Designing an antibody Fv against Streptomyces RidA

The target is the Streptomyces enamine deaminase RidA, of the YjgF/YER057c/UK114 family.

Target sequence: MSSSDSGVRRISSGGPYEDVIGYSRAVALPNGLVLVSGCTAADAGGPYDQTVKAFEAAFKALAEAGMGPEHVVRTRMYLTHARDVDEVGRAHKTLFDAVRPASSMIIVNGFVDPGMVVEVEVEAFKEVEG

Starting Fv, numbered sequentially along each chain: VH: QVQLLESGAELARPGASVKLSCKASGYGVDTFYIQWVRQRPGQGLEWIGAIRFGSGYARYSQKFKGKATLTADTSSSTASMQLSSLASEDSAVYYCARSKVMFDYWGQGTSVTVSS VL: DIQMTQSPSSLSASLGGKVTITCKANQDVLIFVAWYQHKPGKGPRLLIYYAELLHSGISSRFSGSGSGRDYSFSISNLEPEDAATYYCLQKDDDSYTFGGGTKLEIK

This is the structural model for those sequences.
């Protein structure tokens, strides 16, 4: 956990690519905004399962910032196949029906691992105590 | 602080109806469901149904379709459950709970007793 | 319909000890499991949700884990106030299902 000197906290998940390409799992800003890097779960099965497990990884990062799924204000889902939109959408509804974040689904050409069918990004917000 | 205040205990005859209320305070209710759960004497918890404030969208456990009717009034922050055609097996404590992700805050419970 | 088989139905343990309670689903439920504490005369209290996330204000003595069909809930460093009935709760698209409950007694 980085110093609060600048007010920005950088959260690591210990993943192998963080040091290779120079990124954080999440970045917490002093104004209460948390940005979570893209998460995937290639080993989780089909599109529904991969979406849920990918968001689970994002939620673990939010927990290190003192937040949970209820604080999510933005989701982005990147899919490799348009046929998967309904299953990815169903997973999103199961997770966020009452939370109702701003959301996007975007079809992309593919991912590095052919087993990946979805990647998710999360932005969360919690009011800072005065 | 988040609070759910349930209406008082009910005593009813078989075949009657009762209406239970759950008043929410300490948060903005717009995006939350109110969930209803019962516990019969000596038994575990049973989910009855859920209603969303604003839209009034309601879902019911199959067991409670036709038994329970849920309504919600956003302006008074009050959700209600009407139980109809009461029978002795409907004697229980009935809880309301709010949910956004999961049932995170619960009321104190309302006892309903159905006796001839 | 999803069914949750919770075990044991009751259990007794000593102060300072650790207990583990399990719920097994009849199908894969991913992360959609929560754990509740229920004391007589009070509404249930959320402890763990989405299998392993600690609810705000809940002690880290409580923990959850699991995947697929098999889920576990543990309490470490047992305190007298941990005497209660504990329930798992499963969420699916249309409904919720409670486990049968586990009554925990502290000796």

All structures and binding outcomes here are computed predictions, and none has been measured.

1. Q: The starting Fv is the first template. Its VL Leu30 rests on target Tyr48, Asp49 and Val52, VL Phe32 on target Val52, Thr94 and Leu95, and VL Asp93 forms a salt bridge with target Arg90. What does VL Leu30Met + Phe32Trp + Asp93Lys do? A: The modelled interface deteriorates sharply, leaving no reliable pose. Lysine may repel Arg90 and tryptophan may crowd its site, but the effects cannot be separated.

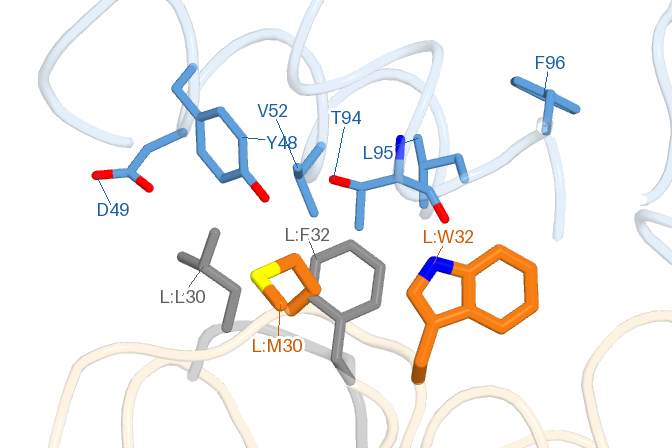
VL Phe32Trp and Leu30Met near target Tyr48, Val52 and Leu95, with old side chains gray, new ones orange and target residues blue. Throughout, dashed lines are the polar contacts of just the one model drawn; only those that persist from model to model count as bonds in the text.

2. Q: VL Ile31 lies against target Val52 and Glu56. How does VL Ile31Val fare? A: The modelled interface deteriorates severely, and the Fv cannot be placed with confidence. Isoleucine's extra carbon may complete the packing here, though the contacts hardly explain so large an effect.

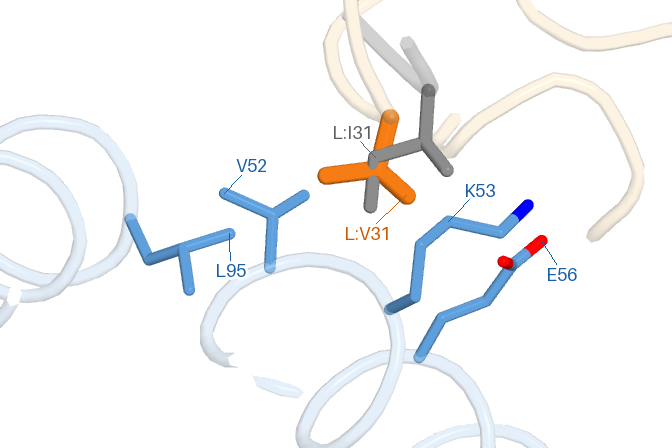
VL Ile31Val overlaid on the template's pose, near target Val52 and Glu56.

3. Q: VH Ser99 only grazes target Ala98. What follows from VH Ser99Gln? A: The modelled interface improves, making this candidate the template. Glutamine packs against Ala98, probably because it reaches farther, while VH Lys100 shifts from target Ala98 and Val99 to Glu70.

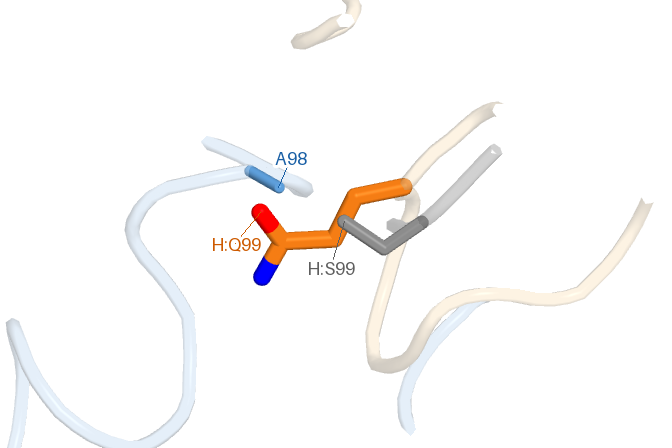
VH Ser99Gln beside target Ala98.

4. Q: VH Arg52 touches the like-charged target Arg100, and VL Ile31 meets target Val52 and Glu56. VL Tyr50 covers target Phe59, Pro69 and Leu95 and hydrogen-bonds to the Leu95 backbone. What about VH Arg52Tyr + VL Ile31Lys + VL Tyr50Ile? A: No trustworthy pose emerges, and the modelled interface deteriorates greatly. Isoleucine offers neither tyrosine's broad ring nor its hydroxyl, a plausible cost, although the other replacements may contribute.

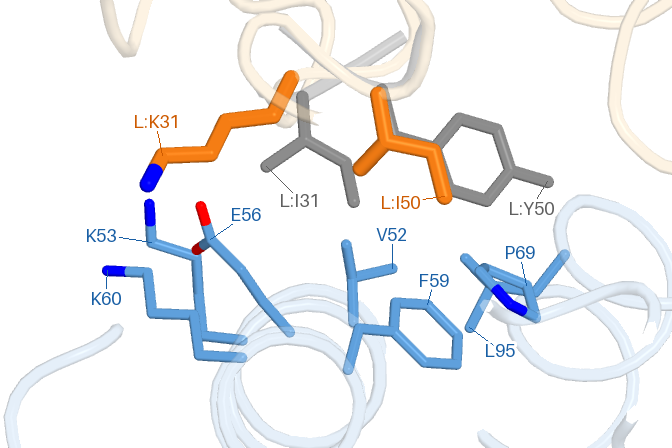
VL Tyr50Ile and Ile31Lys overlaid on the template's pose, near target Val52, Glu56, Phe59 and Leu95.

5. Q: VL Leu30 touches target Tyr48, Asp49 and Val52, and VL Ile31 touches target Val52 and Glu56. Where does VL Leu30Ile + Ile31Lys lead? A: The modelled interface deteriorates steeply. VL Ile30 keeps only Val52, VL Lys31 keeps only Glu56, and VL Phe32 loses target Val52 and Thr94. The hydrophobic cluster seems to loosen, and placing a positive charge near Glu56 does not compensate.

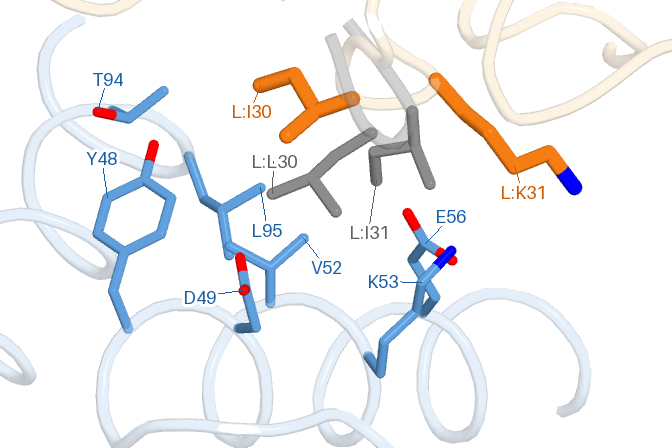
VL Leu30Ile and Ile31Lys near target Tyr48, Asp49, Val52 and Glu56.

6. Q: VH Lys100 packs on target Glu70 and hydrogen-bonds to its backbone, while VL Asp93 pairs with target Arg90. What comes of VH Lys100Leu + VL Asp93Glu? A: This pair improves the modelled interface and enters the template. Leucine touches both Glu70 and target Val99, and glutamate packs against Arg90 while keeping the salt bridge. Added nonpolar contact at either site could be responsible.

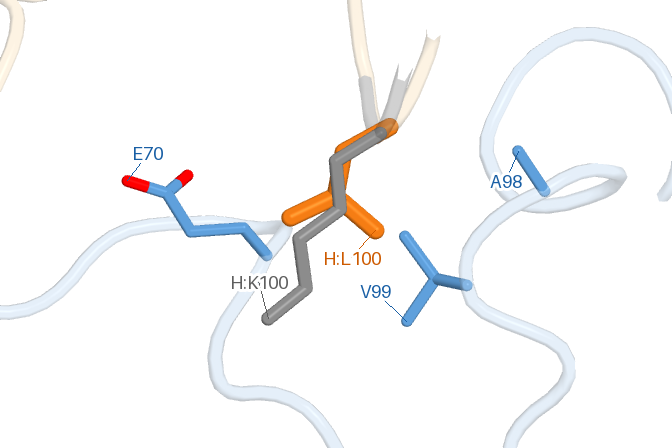
VH Lys100Leu near target Glu70 and Val99.

7. Q: VH Tyr33 packs on and hydrogen-bonds to target Asp97, VH Leu100 touches target Glu70 and Val99, and VL Phe32 touches target Val52, Thr94 and Leu95. How does VH Tyr33Met + VH Leu100Arg + VL Phe32Tyr compare? A: The modelled interface deteriorates heavily. Methionine finds no stable contact, and arginine bonds to the Glu70 backbone but loses Val99. VL Tyr32 keeps the old contacts and hydrogen-bonds to target Tyr48. Lost packing may outweigh the new polar bonds.

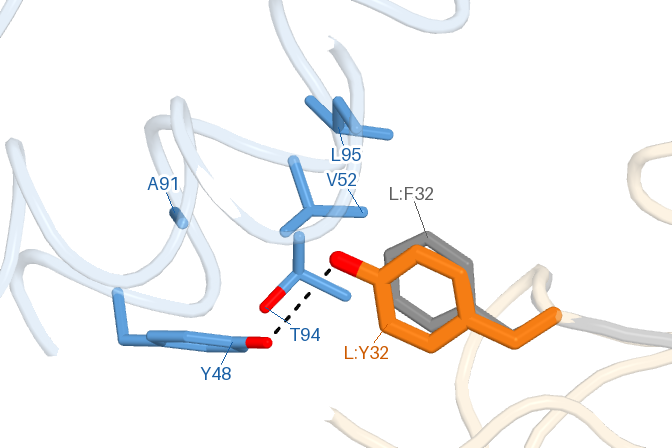
VL Phe32Tyr among target Tyr48, Val52, Thr94 and Leu95.

8. Q: The ring of VL Phe32 sits against target Val52, Thr94 and Leu95. What is the effect of VL Phe32Leu? A: The modelled interface deteriorates. Leucine merely brushes target Tyr48, Thr94 and Leu95, which suggests that a hydrophobic side chain also needs enough size and the proper shape here.

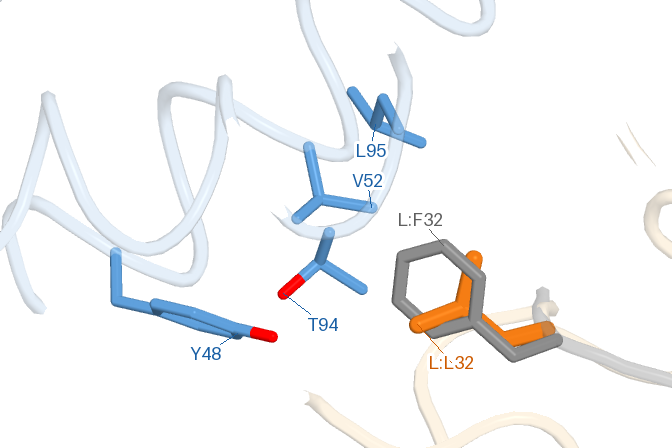
VL Phe32Leu among target Tyr48, Val52, Thr94 and Leu95.

9. Q: VH Leu100 contacts target Glu70 and Val99, VL Phe32 contacts target Val52, Thr94 and Leu95, and VL Lys91 hydrogen-bonds to the Thr94 backbone. What happens with VH Leu100Gln + VL Phe32Trp + VL Lys91Tyr? A: The modelled interface deteriorates drastically and has no dependable pose. Two enlarged side chains near Thr94 may cause crowding. Both candidates carrying VL Trp32 lose their pose, but neither tests it alone.

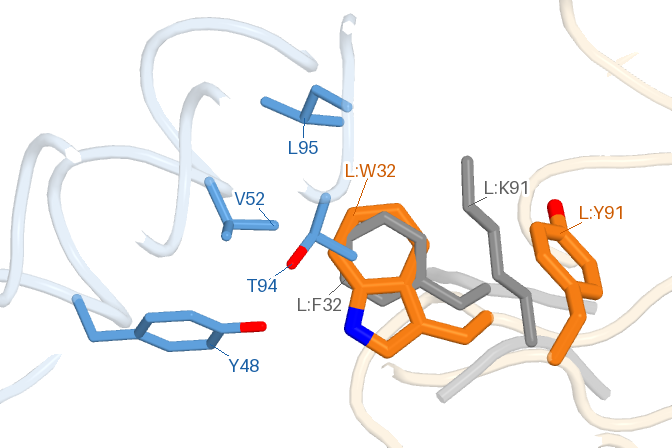
VL Phe32Trp and Lys91Tyr near target Thr94 and Leu95.

10. Q: VL Leu30 lies on target Tyr48, Asp49 and Val52. What does VL Leu30Tyr bring? A: The modelled interface is essentially unchanged, so the template stands. Tyrosine keeps those contacts and hydrogen-bonds to Asp49. Losses elsewhere may cancel the gain, including VL Ile31's contact with Val52 and the salt bridge between VL Glu52 and target Lys60.

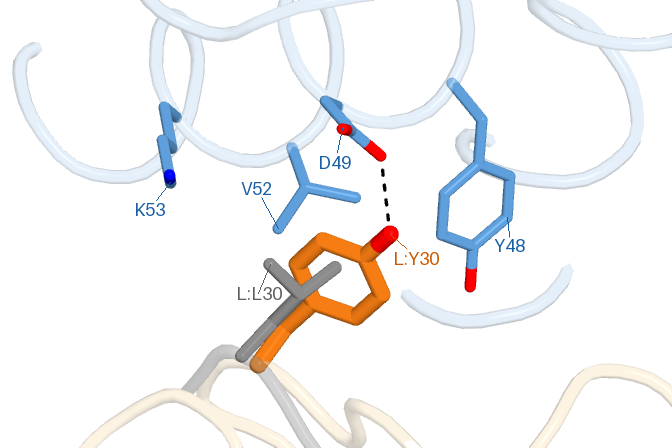
VL Leu30Tyr near target Tyr48, Asp49 and Val52.

11. Q: VH Val101 packs on target Pro69 and Glu70, whereas VH Phe32 and VL Tyr96 have no lasting target contact. What results from VH Phe32Pro + VH Val101Ser + VL Tyr96Phe? A: The modelled interface improves, and all three replacements are carried forward. Serine only skims Pro69 and Glu70, proline grazes target Ala98, and VL Phe96 makes no steady contact. VH Thr31 gains target Arg100, while VH Leu100 loses target Val99. These contacts explain little, though proline may reshape its loop.

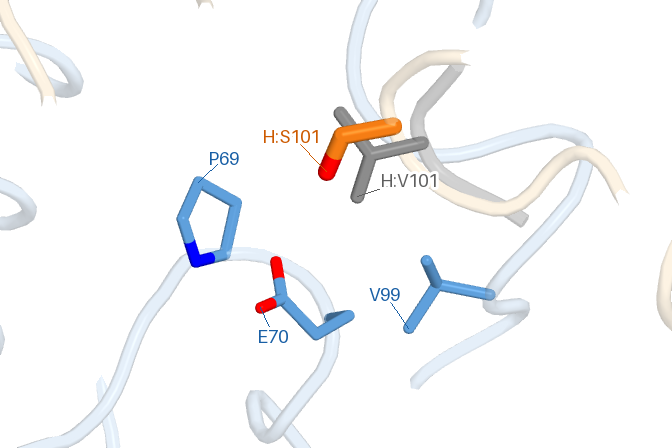
VH Val101Ser near target Pro69 and Glu70.

12. Q: VH Tyr57, VH Met102 and VL His55 all lack steady target contacts. How does VH Tyr57Glu + VH Met102Phe + VL His55Trp turn out? A: With these replacements the modelled interface improves, giving a new template. Tryptophan reaches target Glu70, as does additional packing from VL Tyr49, while VH Phe102 has no stable contact. VH Glu57 sits near the like-charged target Asp97, but VH Arg59 gains a salt bridge to that aspartate. The added packing and charge pairing plausibly outweigh the repulsion, with no single replacement isolated.

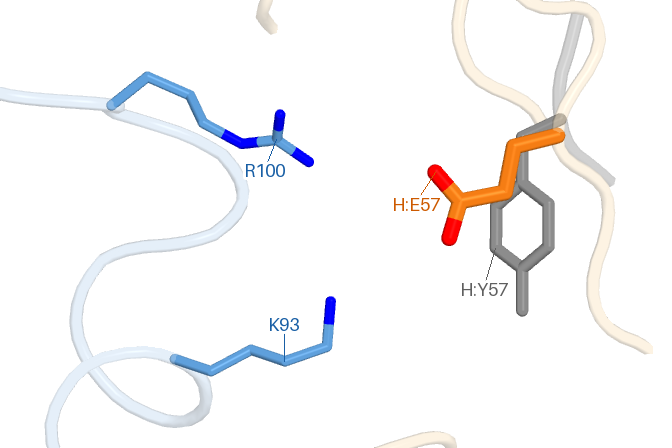
VH Tyr57Glu near target Lys93 and Arg100.

13. Q: VH Tyr33 packs on target Asp97 and Ala98 and hydrogen-bonds to Asp97. VL Leu54 has no steady contact, and VL Asp92 grazes target Thr94. What about VH Tyr33Phe + VL Leu54Pro + VL Asp92Gly? A: The modelled interface holds about level, and the template is retained. Phenylalanine preserves the packing without the hydrogen bond, and both VL positions remain marginal. The ring may matter more than its hydroxyl, although a new bond from VH Arg52 to the Asp97 backbone could be compensating.

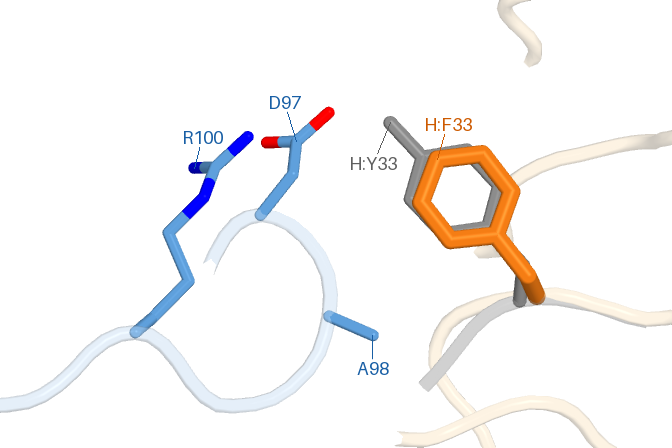
VH Tyr33Phe near target Asp97, Ala98 and Arg100.

14. Q: In the current template VH Leu100 touches target Glu70 and Val99, VH Ser101 skims target Pro69 and Glu70, and VL Leu30 meets target Tyr48, Asp49 and Val52. What does VH Leu100Gly + VH Ser101Met + VL Leu30Ile yield? A: The modelled interface deteriorates. Methionine packs on Pro69, Glu70 and Val99, and isoleucine keeps its predecessor's contacts and adds target Lys53. Glycine, however, only brushes target Ala98, and VH Thr31 and Tyr33 each lose a contact. A more flexible loop without its leucine is one possible cause.

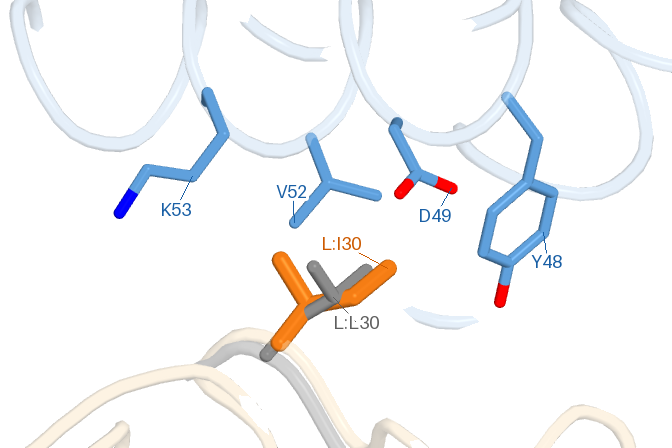
VL Leu30Ile near target Tyr48, Asp49, Val52 and Lys53.

15. Q: VH Arg59 pairs with target Asp97 while lying near the like-charged target Lys93. VL Tyr49 packs on target Pro69 and Glu70 and hydrogen-bonds to Glu70, and VL Tyr50 covers target Phe59, Pro69 and Leu95. How does VH Arg59Tyr + VL Tyr49Asn + VL Tyr50Lys fare? A: The modelled interface deteriorates markedly, with no credible pose. Removing a salt bridge and two rings while putting a charge on a hydrophobic patch probably costs too much.

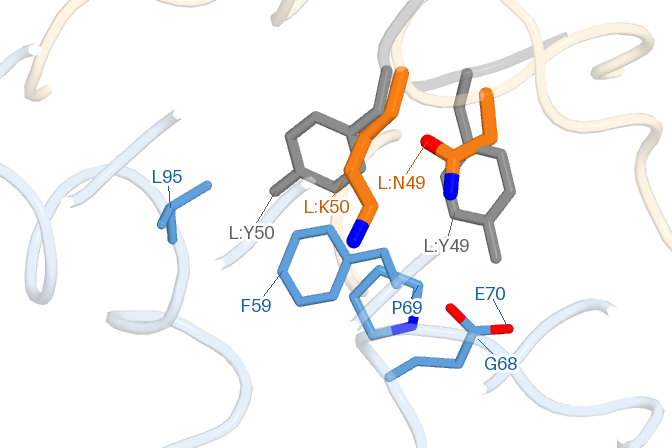
VL Tyr50Lys and Tyr49Asn overlaid on the template's pose, near target Phe59, Pro69, Glu70 and Leu95.

The best design is candidate 12, whose modelled interface is confidently placed and greatly improved over the start. It carries VH Phe32Pro + Tyr57Glu + Ser99Gln + Lys100Leu + Val101Ser + Met102Phe and VL His55Trp + Asp93Glu + Tyr96Phe.

Final sequence: VH: QVQLLESGAELARPGASVKLSCKASGYGVDTPYIQWVRQRPGQGLEWIGAIRFGSGEARYSQKFKGKATLTADTSSSTASMQLSSLASEDSAVYYCARQLSFFDYWGQGTSVTVSS VL: DIQMTQSPSSLSASLGGKVTITCKANQDVLIFVAWYQHKPGKGPRLLIYYAELLWSGISSRFSGSGSGRDYSFSISNLEPEDAATYYCLQKDEDSFTFGGGTKLEIK

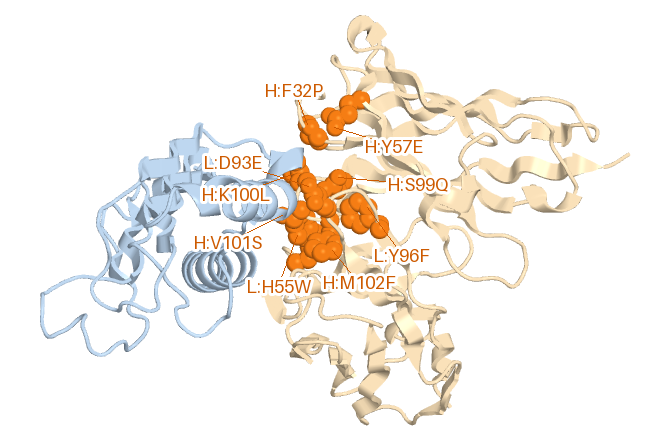
The final complex, with the target pale blue, the Fv pale orange and side chains that differ from the start as orange spheres.

The predictions favor closely fitted hydrophobic side chains over the target's helical patch of Val52, Phe59, Pro69 and Leu95. Single replacements support isoleucine at VL 31 and phenylalanine at VL 32, while VL 30 accepts leucine or tyrosine. The tyrosines at VL 49 and 50 also appear important, though they were changed only in combinations.

Around that patch, the models favor glutamine at VH 99 near target Ala98. With less certainty, they favor an aromatic ring at VH 33 over target Asp97, leucine at VH 100 against target Glu70 and Val99, and tryptophan at VL 55 beside Glu70. Salt bridges complete the rim, joining VL Glu93 to target Arg90, VL Glu52 to target Lys60 and VH Arg59 to target Asp97.

The predictions argue against shrinking VL 31 or 32 and, more tentatively, against tryptophan at VL 32, lysine at VL 31, 50 or 93, and giving up packing for an extra hydrogen bond.